# Fitting a minibinder to a TfoX/Sxy family protein

How can a helical binder cover exposed methionine and aromatic side chains while satisfying the charges and backbone groups among them? That is the problem posed by a patch of strands and loops on a TfoX/Sxy family protein from Xanthomonadales.

Target sequence: MATDLSFVEFISEQAALGARISHKKMFGEYAIYVDTKMVGLACDNSLFVKPAAMTSDLTAGFPVRAPYPGGKPHPVVDELLDEPDRLRQLLLATAACMPEPKLRAPKKTTKSKRSVSTTV

Starting 69-residue minibinder: SSKAERLIKRAKRRQKEFEEKLEDPDEIAFMRNTFSKYAEVIRNMPEGKLPSEEELDKEIDEEMKQFLQ

Modelled complex:
Amino acid sequence: MATDLSFVEFISEQAALGARISHKKMFGEYAIYVDTKMVGLACDNSLFVKPAAMTSDLTAGFPVRAPYPGGKPHPVVDELLDEPDRLRQLLLATAACMPEPKLRAPKKTTKSKRSVSTTV
Amino acid sequence: SSKAERLIKRAKRRQKEFEEKLEDPDEIAFMRNTFSKYAEVIRNMPEGKLPSEEELDKEIDEEMKQFLQ
Repeated sequence: MATDLSFVEFISEQAALGARISHKKMFGEYAIYVDTKMVGLACDNSLFVKPAAMTSDLTAGFPVRAPYPGGKPHPVVDELLDEPDRLRQLLLATAACMPEPKLRAPKKTTKSKRSVSTTV
Repeated sequence: SSKAERLIKRAKRRQKEFEEKLEDPDEIAFMRNTFSKYAEVIRNMPEGKLPSEEELDKEIDEEMKQFLQ
């Protein structure tokens, strides 16, 4: 199936996060990002938010299903589109749980050694 | 094999090339899912509607340009 861009735009409008929320399209479906971290998917005109232990209270009671066959089950939070404050709270909390999606190594010049990395 | 199978093999080869540019497991899973969906669309196309290899590459490049920015 596919997801309408207007649905994705509605998610962004209701979240009211301005430039902090963005999306990337691939073959008719969308990955949703907050603060550069992937927090969910818009698939088949439904909003799937990535599950996390820290957000389980915020997603309790919503349907859970895989966004695609064989995928990890996700809370489906379409009903939160009518509750912007809760949607925003969930998306921000989810982003806080997620690692950076595209963490580039710090740009290093040939002699830029400030300290020895002990764990990296 | 059919024209669709050749196009699907090409798309999967292109997918693997782009996957190597990603580090986030969730983005990798999203790419795999959407390419699998794309392959099923191709598999179910009437042969007369199948794209050329050039048209397939262009479509994939456009999708990946947006995604890998």

All structures and outcomes here are computed; no binder was made or measured. Each step makes replacements in the baseline, the best binder so far, and they carry forward only if they improve on it.

## Step 1

Glu23 to Asp with Asp24 to Glu: is the prediction better, worse or a tie?

Result: Worse. These loop positions hardly engage the target in the baseline, whereas Asp23 now rests against target Lys102 and Glu24 against target Pro101. The added contacts do not explain the decline.

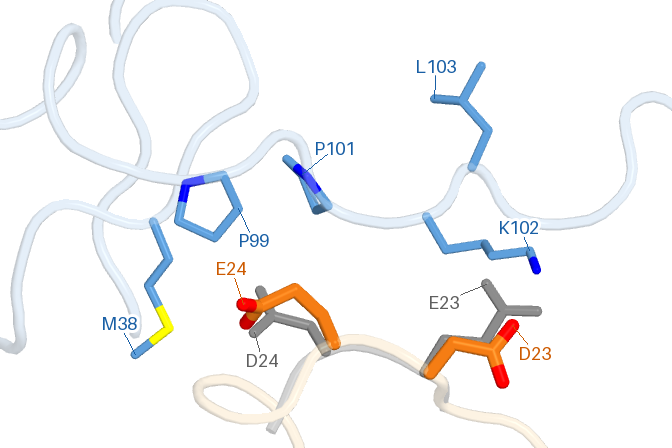
Glu23 to Asp and Asp24 to Glu near target Pro101, Lys102 and Leu103, with old side chains gray, new ones orange and target residues blue. Here and below, any dashes link polar atoms that lie close in one sampled model; only those that persist from model to model count as bonds in the text.

## Step 2

Is Met31 to Leu with Lys37 to Leu predicted to be beneficial, detrimental or neutral?

Result: Detrimental. In helix 2, Leu31 still meets target Met26, but uncharged Leu37 cannot keep the salt bridge to target Glu29. Either that loss or the new shape at 31 could be responsible.

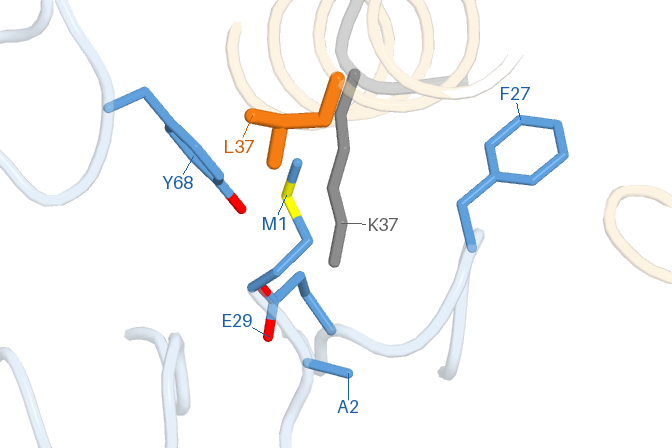
Lys37 to Leu near target Met1 and Glu29.

## Step 3

Is tighter or looser binding expected after Glu27 to Phe, Met31 to Ser and Phe67 to Asp?

Result: Looser, as modelled. The binder shifts, and its new ring at 27 trades a hydrogen bond to target Tyr33 for packing against target Lys24, Met26, Ala31 and Met38. Ser31 and Asp67 largely abandon target Met26, plausibly weakening its nonpolar cover.

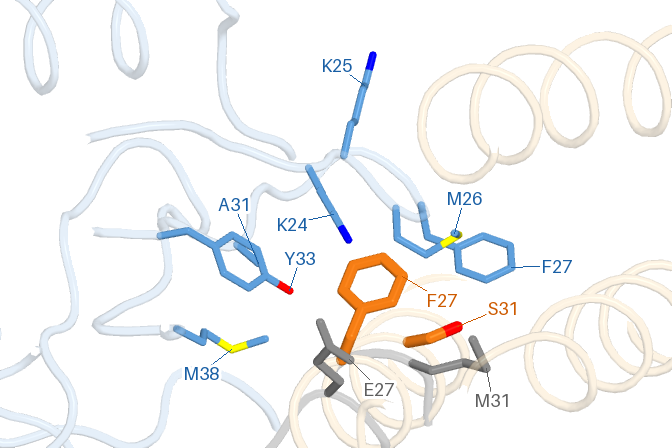
Glu27 to Phe and Met31 to Ser near target Lys24, Met26 and Tyr33.

## Step 4

How would you tag the prediction for Phe30 to Ile, Glu59 to Ile and Gln66 to Phe: better, worse or tie?

Result: Far worse. No reliable binding arrangement emerges. In the baseline, Phe30 reaches from helix 2 to target Met26, Glu29, Tyr30, Ala31, Met38 and Leu41. Binder positions 59 and 66 are peripheral, so losing that ring is the likeliest cause.

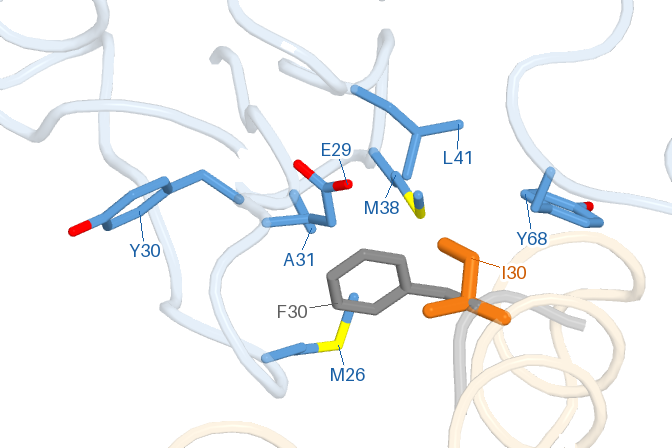
Phe30 to Ile near target Met26, Tyr30, Ala31 and Leu41.

## Step 5

Which predicted label fits Asp24 to Met, Thr34 to His and Gln66 to Leu: beneficial, detrimental or neutral?

Result: Strongly detrimental. The binder cannot be placed with confidence. Of the original residues, only Thr34 sits firmly in the interface, against target Met26, Phe27 and Glu29. A rigid histidine ring may fit poorly there.

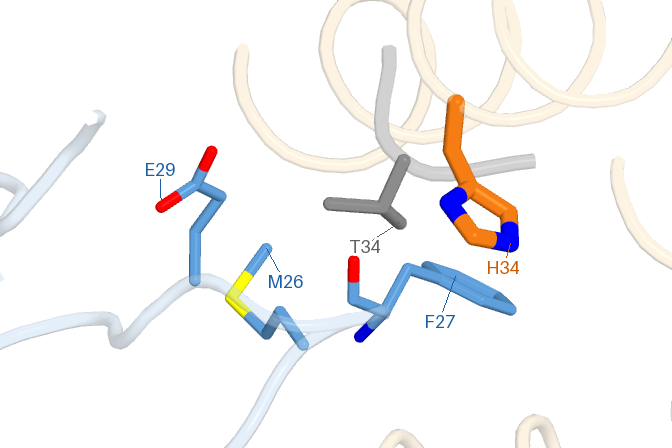
Thr34 to His near target Met26, Phe27 and Glu29.

## Step 6

Tighter or looser predicted binding after Asn33 to Tyr and Glu63 to Lys?

Result: Much looser, by prediction. Tyr33 keeps contact with target Tyr68 and adds target Pro69. In helix 3, Lys63 still lies against target Phe27 but loses the hydrogen bond to its backbone. Lysine cannot replace glutamate as an acceptor, which may outweigh the added packing.

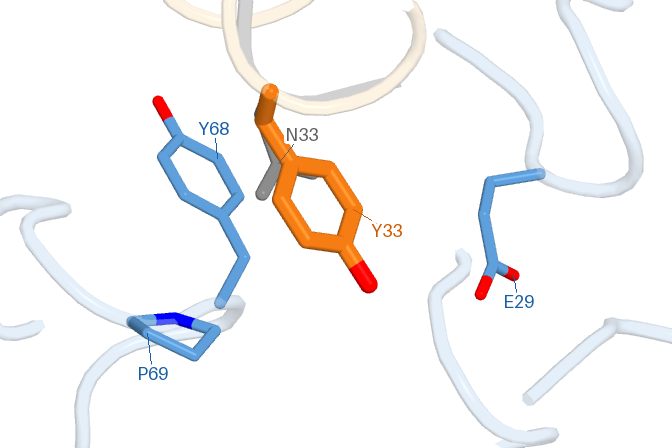
Asn33 to Tyr near target Tyr68 and Pro69.

## Step 7

Tyr38 to Met with Glu63 to Trp: better, worse or a tie in the prediction?

Result: Far worse. Both new side chains meet target Phe27, and Trp63 also reaches target Met26, but the backbone hydrogen bond from 63 disappears again. The binder moves, and its Phe35 leaves target Phe27. Bulk seems a poor substitute for that polar anchor.

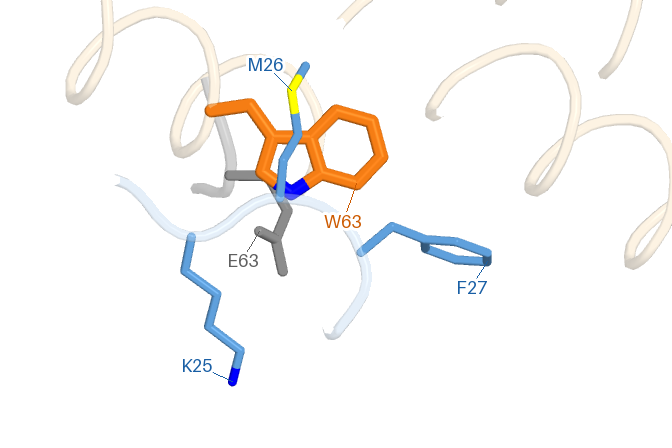
Glu63 to Trp near target Lys25, Met26 and Phe27.

## Step 8

Is the computed effect of Glu23 to Lys with Phe30 to Met beneficial, detrimental or neutral?

Result: Strongly detrimental. Binder position 23 stays marginal. Met30 retains target Tyr30, Ala31, Met38 and Leu41 but misses target Met26 and Glu29, suggesting that a flexible chain covers this surface less well than a flat ring.

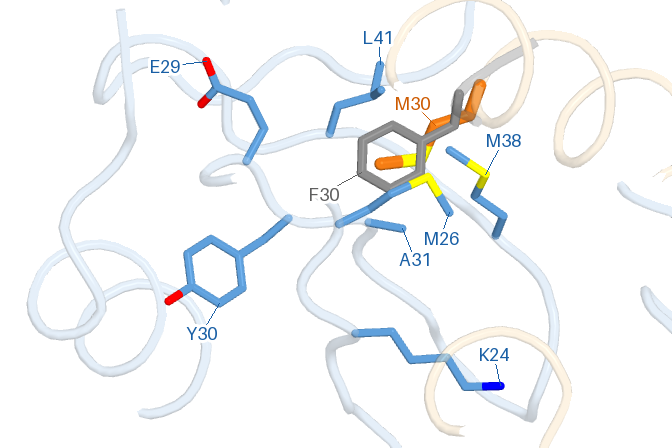
Phe30 to Met near target Met26, Glu29, Tyr30 and Leu41.

## Step 9

Does modelled binding tighten or loosen after Glu23 to Gly and Glu27 to Asp?

Result: It is predicted to tighten, and both replacements enter the baseline. The shorter Asp27 preserves the hydrogen bond to target Tyr33, while Gly23 only brushes the target. Aspartate may have less motion to lose on binding, or glycine may relax the loop; their effects cannot be separated.

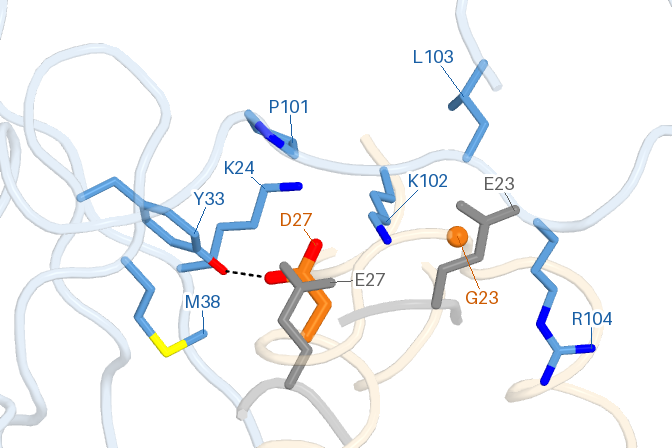
Glu27 to Asp and Glu23 to Gly near target Tyr33, Lys102 and Leu103.

## Step 10

Which tag does the prediction give Thr34 to Arg with Met64 to Ile: better, worse or tie?

Result: Better, so both carry forward. Arg34 keeps threonine's packing partners and adds hydrogen bonds to the backbone of target Met26 and Phe27. Ile64 draws back from target Met26 as binder Phe18 arrives there. These gains may offset the loss of binder Lys37's salt bridges and a backbone hydrogen bond between binder Phe67 and target Lys24.

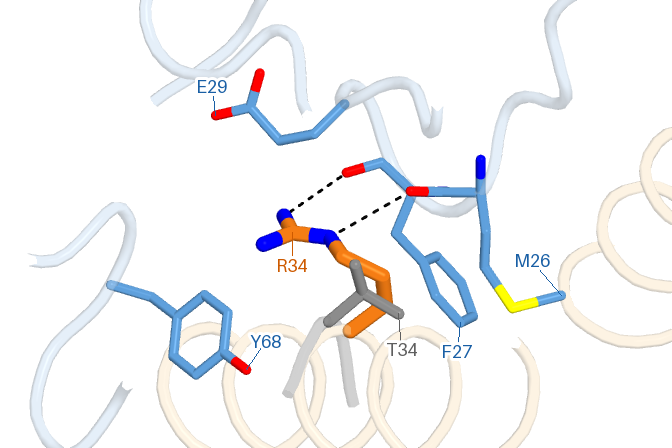
Thr34 to Arg near target Met26, Phe27 and Glu29.

## Step 11

Beneficial, detrimental or neutral: what is predicted for Ala29 to Ile, Phe30 to Asp and Gln66 to Ile?

Result: Strongly detrimental. No convincing complex forms in the model. Binder Ala29 and Gln66 only graze the target, so the probable cause is exchanging Phe30's ring for a charge that is costly to bury.

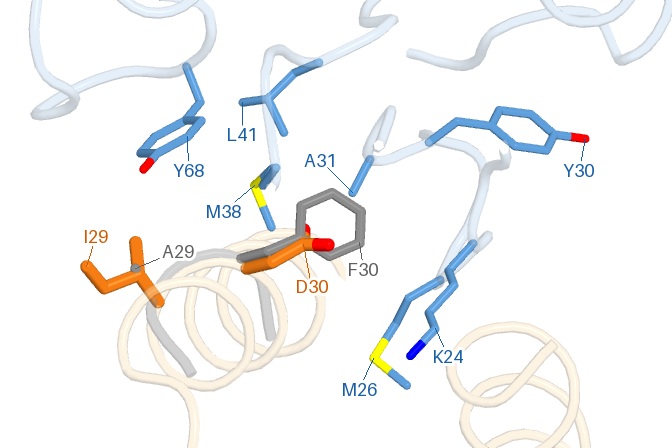
Phe30 to Asp and Ala29 to Ile, overlaid on the baseline's pose near target Met26, Leu41 and Tyr68.

## Step 12

Should predicted binding be tighter or looser after Phe30 to Trp and Arg34 to His?

Result: Much looser, as computed. The binder's placement becomes uncertain. Tryptophan may be too large for Phe30's seat, and histidine may lack arginine's reach to the target backbone. Either could be to blame.

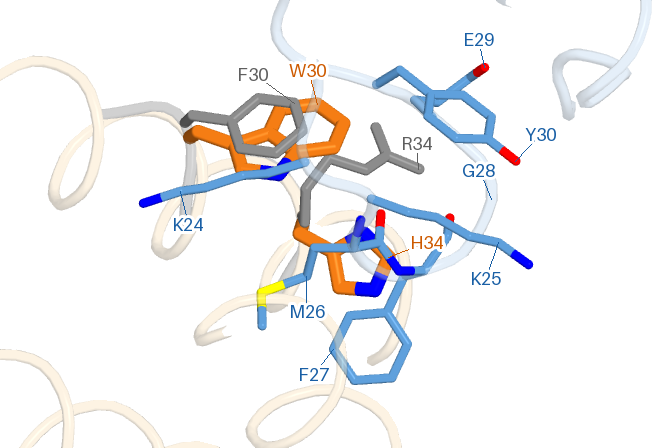
Phe30 to Trp and Arg34 to His, overlaid on the baseline's pose near target Met26, Phe27 and Tyr30.

## Step 13

Phe30 to Met with Phe67 to Arg: is the computed verdict better, worse or tie?

Result: Far worse. There is no dependable pose to inspect. Both original rings lie against target Met26, and Phe67 also meets target Lys24. The variant probably sacrifices nonpolar cover while bringing like charges together.

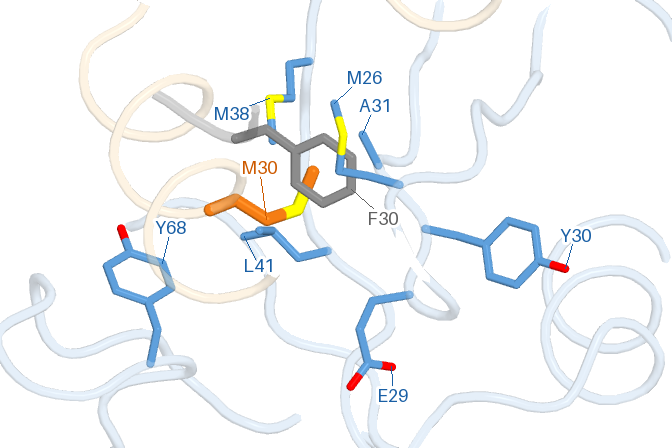
Phe30 to Met near target Met26, Ala31 and Leu41.

## Step 14

Is Ile8 to Ala with Arg34 to Met expected to be beneficial, detrimental or neutral?

Result: Neutral, so the baseline stays. Position 8 in helix 1 makes no lasting target contact. Met34 loses the backbone hydrogen bonds but still fits against target Met26, Phe27 and Glu29. Compensation may come from binder Asn33 hydrogen-bonding to target Tyr68 and binder Lys37 pairing again with target Glu29.

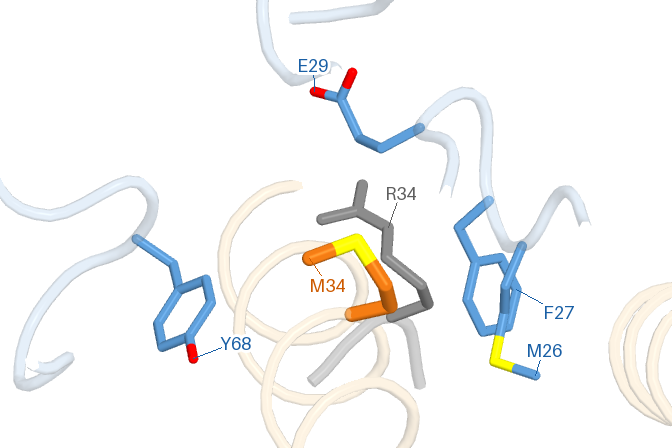
Arg34 to Met near target Met26, Phe27, Glu29 and Tyr68.

## Step 15

Tighter or looser modelled binding after Glu20 to Arg, Lys21 to Met and Met31 to Val?

Result: Tighter in the prediction, and all three join the baseline. Positions 20 and 21 in helix 1 remain outside the interface, while the smaller Val31 keeps contact with target Met26. The binder resettles, and its Asp27 gains a salt bridge to target Lys24. That may explain the gain, though no single replacement can be credited.

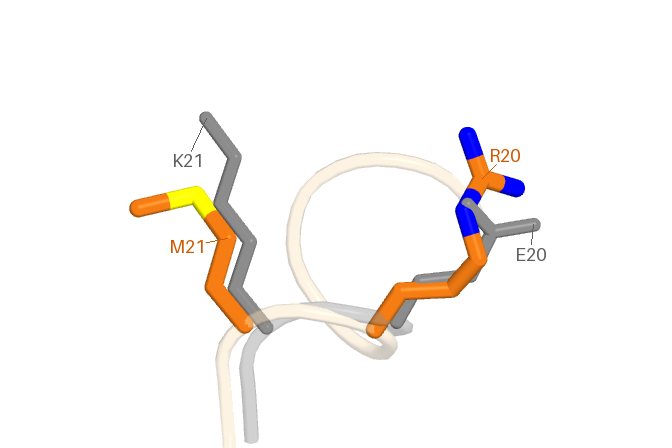
Lys21 to Met and Glu20 to Arg, with no target residue near enough to draw.

## Step 16

How would you label the prediction for Pro25 to Phe, Asn33 to Met and Ile60 to Trp: beneficial, detrimental or neutral?

Result: Detrimental. Phe25 skims target Lys102, and Met33 stays against target Tyr68. Trp60 gains packing on target Met26 and Phe27, but the binder shifts: its Val31 and Phe35 leave the former, and its Arg34 stops packing against the latter. The large ring may displace more useful contacts.

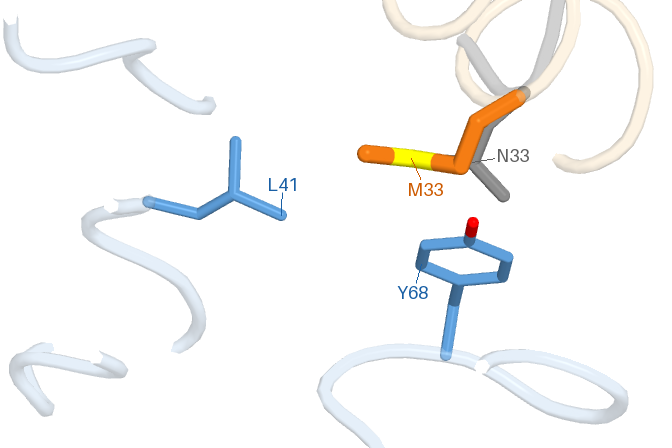
Asn33 to Met near target Leu41 and Tyr68.

## Step 17

Arg34 to Met with Ile64 to Glu: is the prediction better, worse or a tie?

Result: Tie, and neither is kept. In a shifted pose, Met34 gives up the hydrogen bond to target Phe27's backbone but retains the packing and adds target Tyr68. Binder Asn33 and Lys37 again gain polar contacts that may compensate. Glu64, like isoleucine, scarcely reaches target Met26.

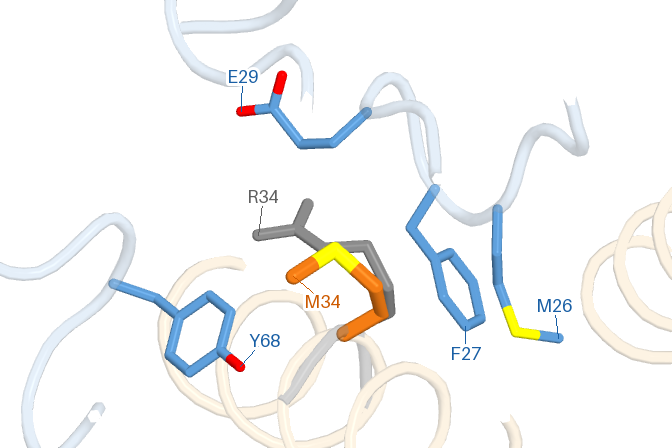
Arg34 to Met near target Phe27, Glu29 and Tyr68, with the old binder overlaid on the new pose.

## Step 18

Is binding predicted to be tighter or looser after Arg34 to Lys and Glu63 to Arg?

Result: Much looser, as modelled. The pose changes, and both positions keep their packing but lose their hydrogen bonds to target Phe27's backbone. Since methionine is tolerated at 34 without that bond, losing Glu63 is the likelier cause.

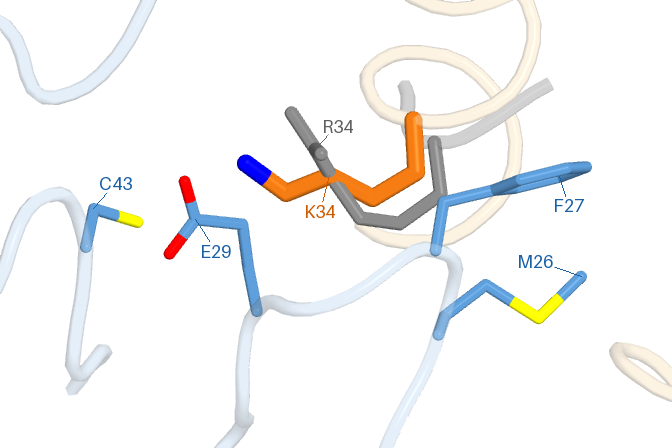
Arg34 to Lys near target Met26, Phe27 and Glu29.

## The final design

The best design comes from step 15 and is predicted to be far better than the start, with a confidently modelled interface. It carries Glu20 to Arg, Lys21 to Met, Glu23 to Gly, Glu27 to Asp, Met31 to Val, Thr34 to Arg and Met64 to Ile.

Final sequence: SSKAERLIKRAKRRQKEFERMLGDPDDIAFVRNRFSKYAEVIRNMPEGKLPSEEELDKEIDEEIKQFLQ

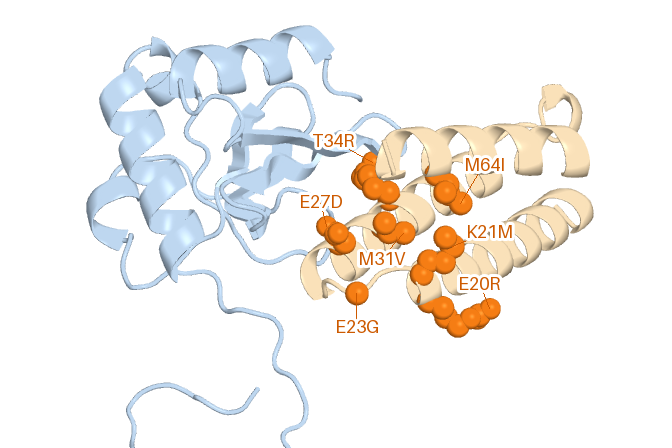
The final complex, with the target pale blue, the binder pale orange and side chains that differ from the start as orange spheres.

## What this target wants

The predictions favor enclosing target Met26 and Phe27 with nonpolar and aromatic side chains, here binder Phe18, Phe30, Val31, Phe35, Tyr38 and Phe67. Around them sit binder carboxylates: Asp26 pairs with target Lys50, Asp27 engages target Lys24 and Tyr33, and Glu63 hydrogen-bonds to target Phe27's backbone.

Because replacements always come in groups, individual preferences are inferences. The clearest are phenylalanine at binder position 30 and glutamate at 63, as every variant changing either fares far worse. Position 34 accepts arginine or methionine, both long and flexible. The predictions argue against histidine at 34, charged residues at 67, and added bulk that displaces existing packing or hydrogen bonds.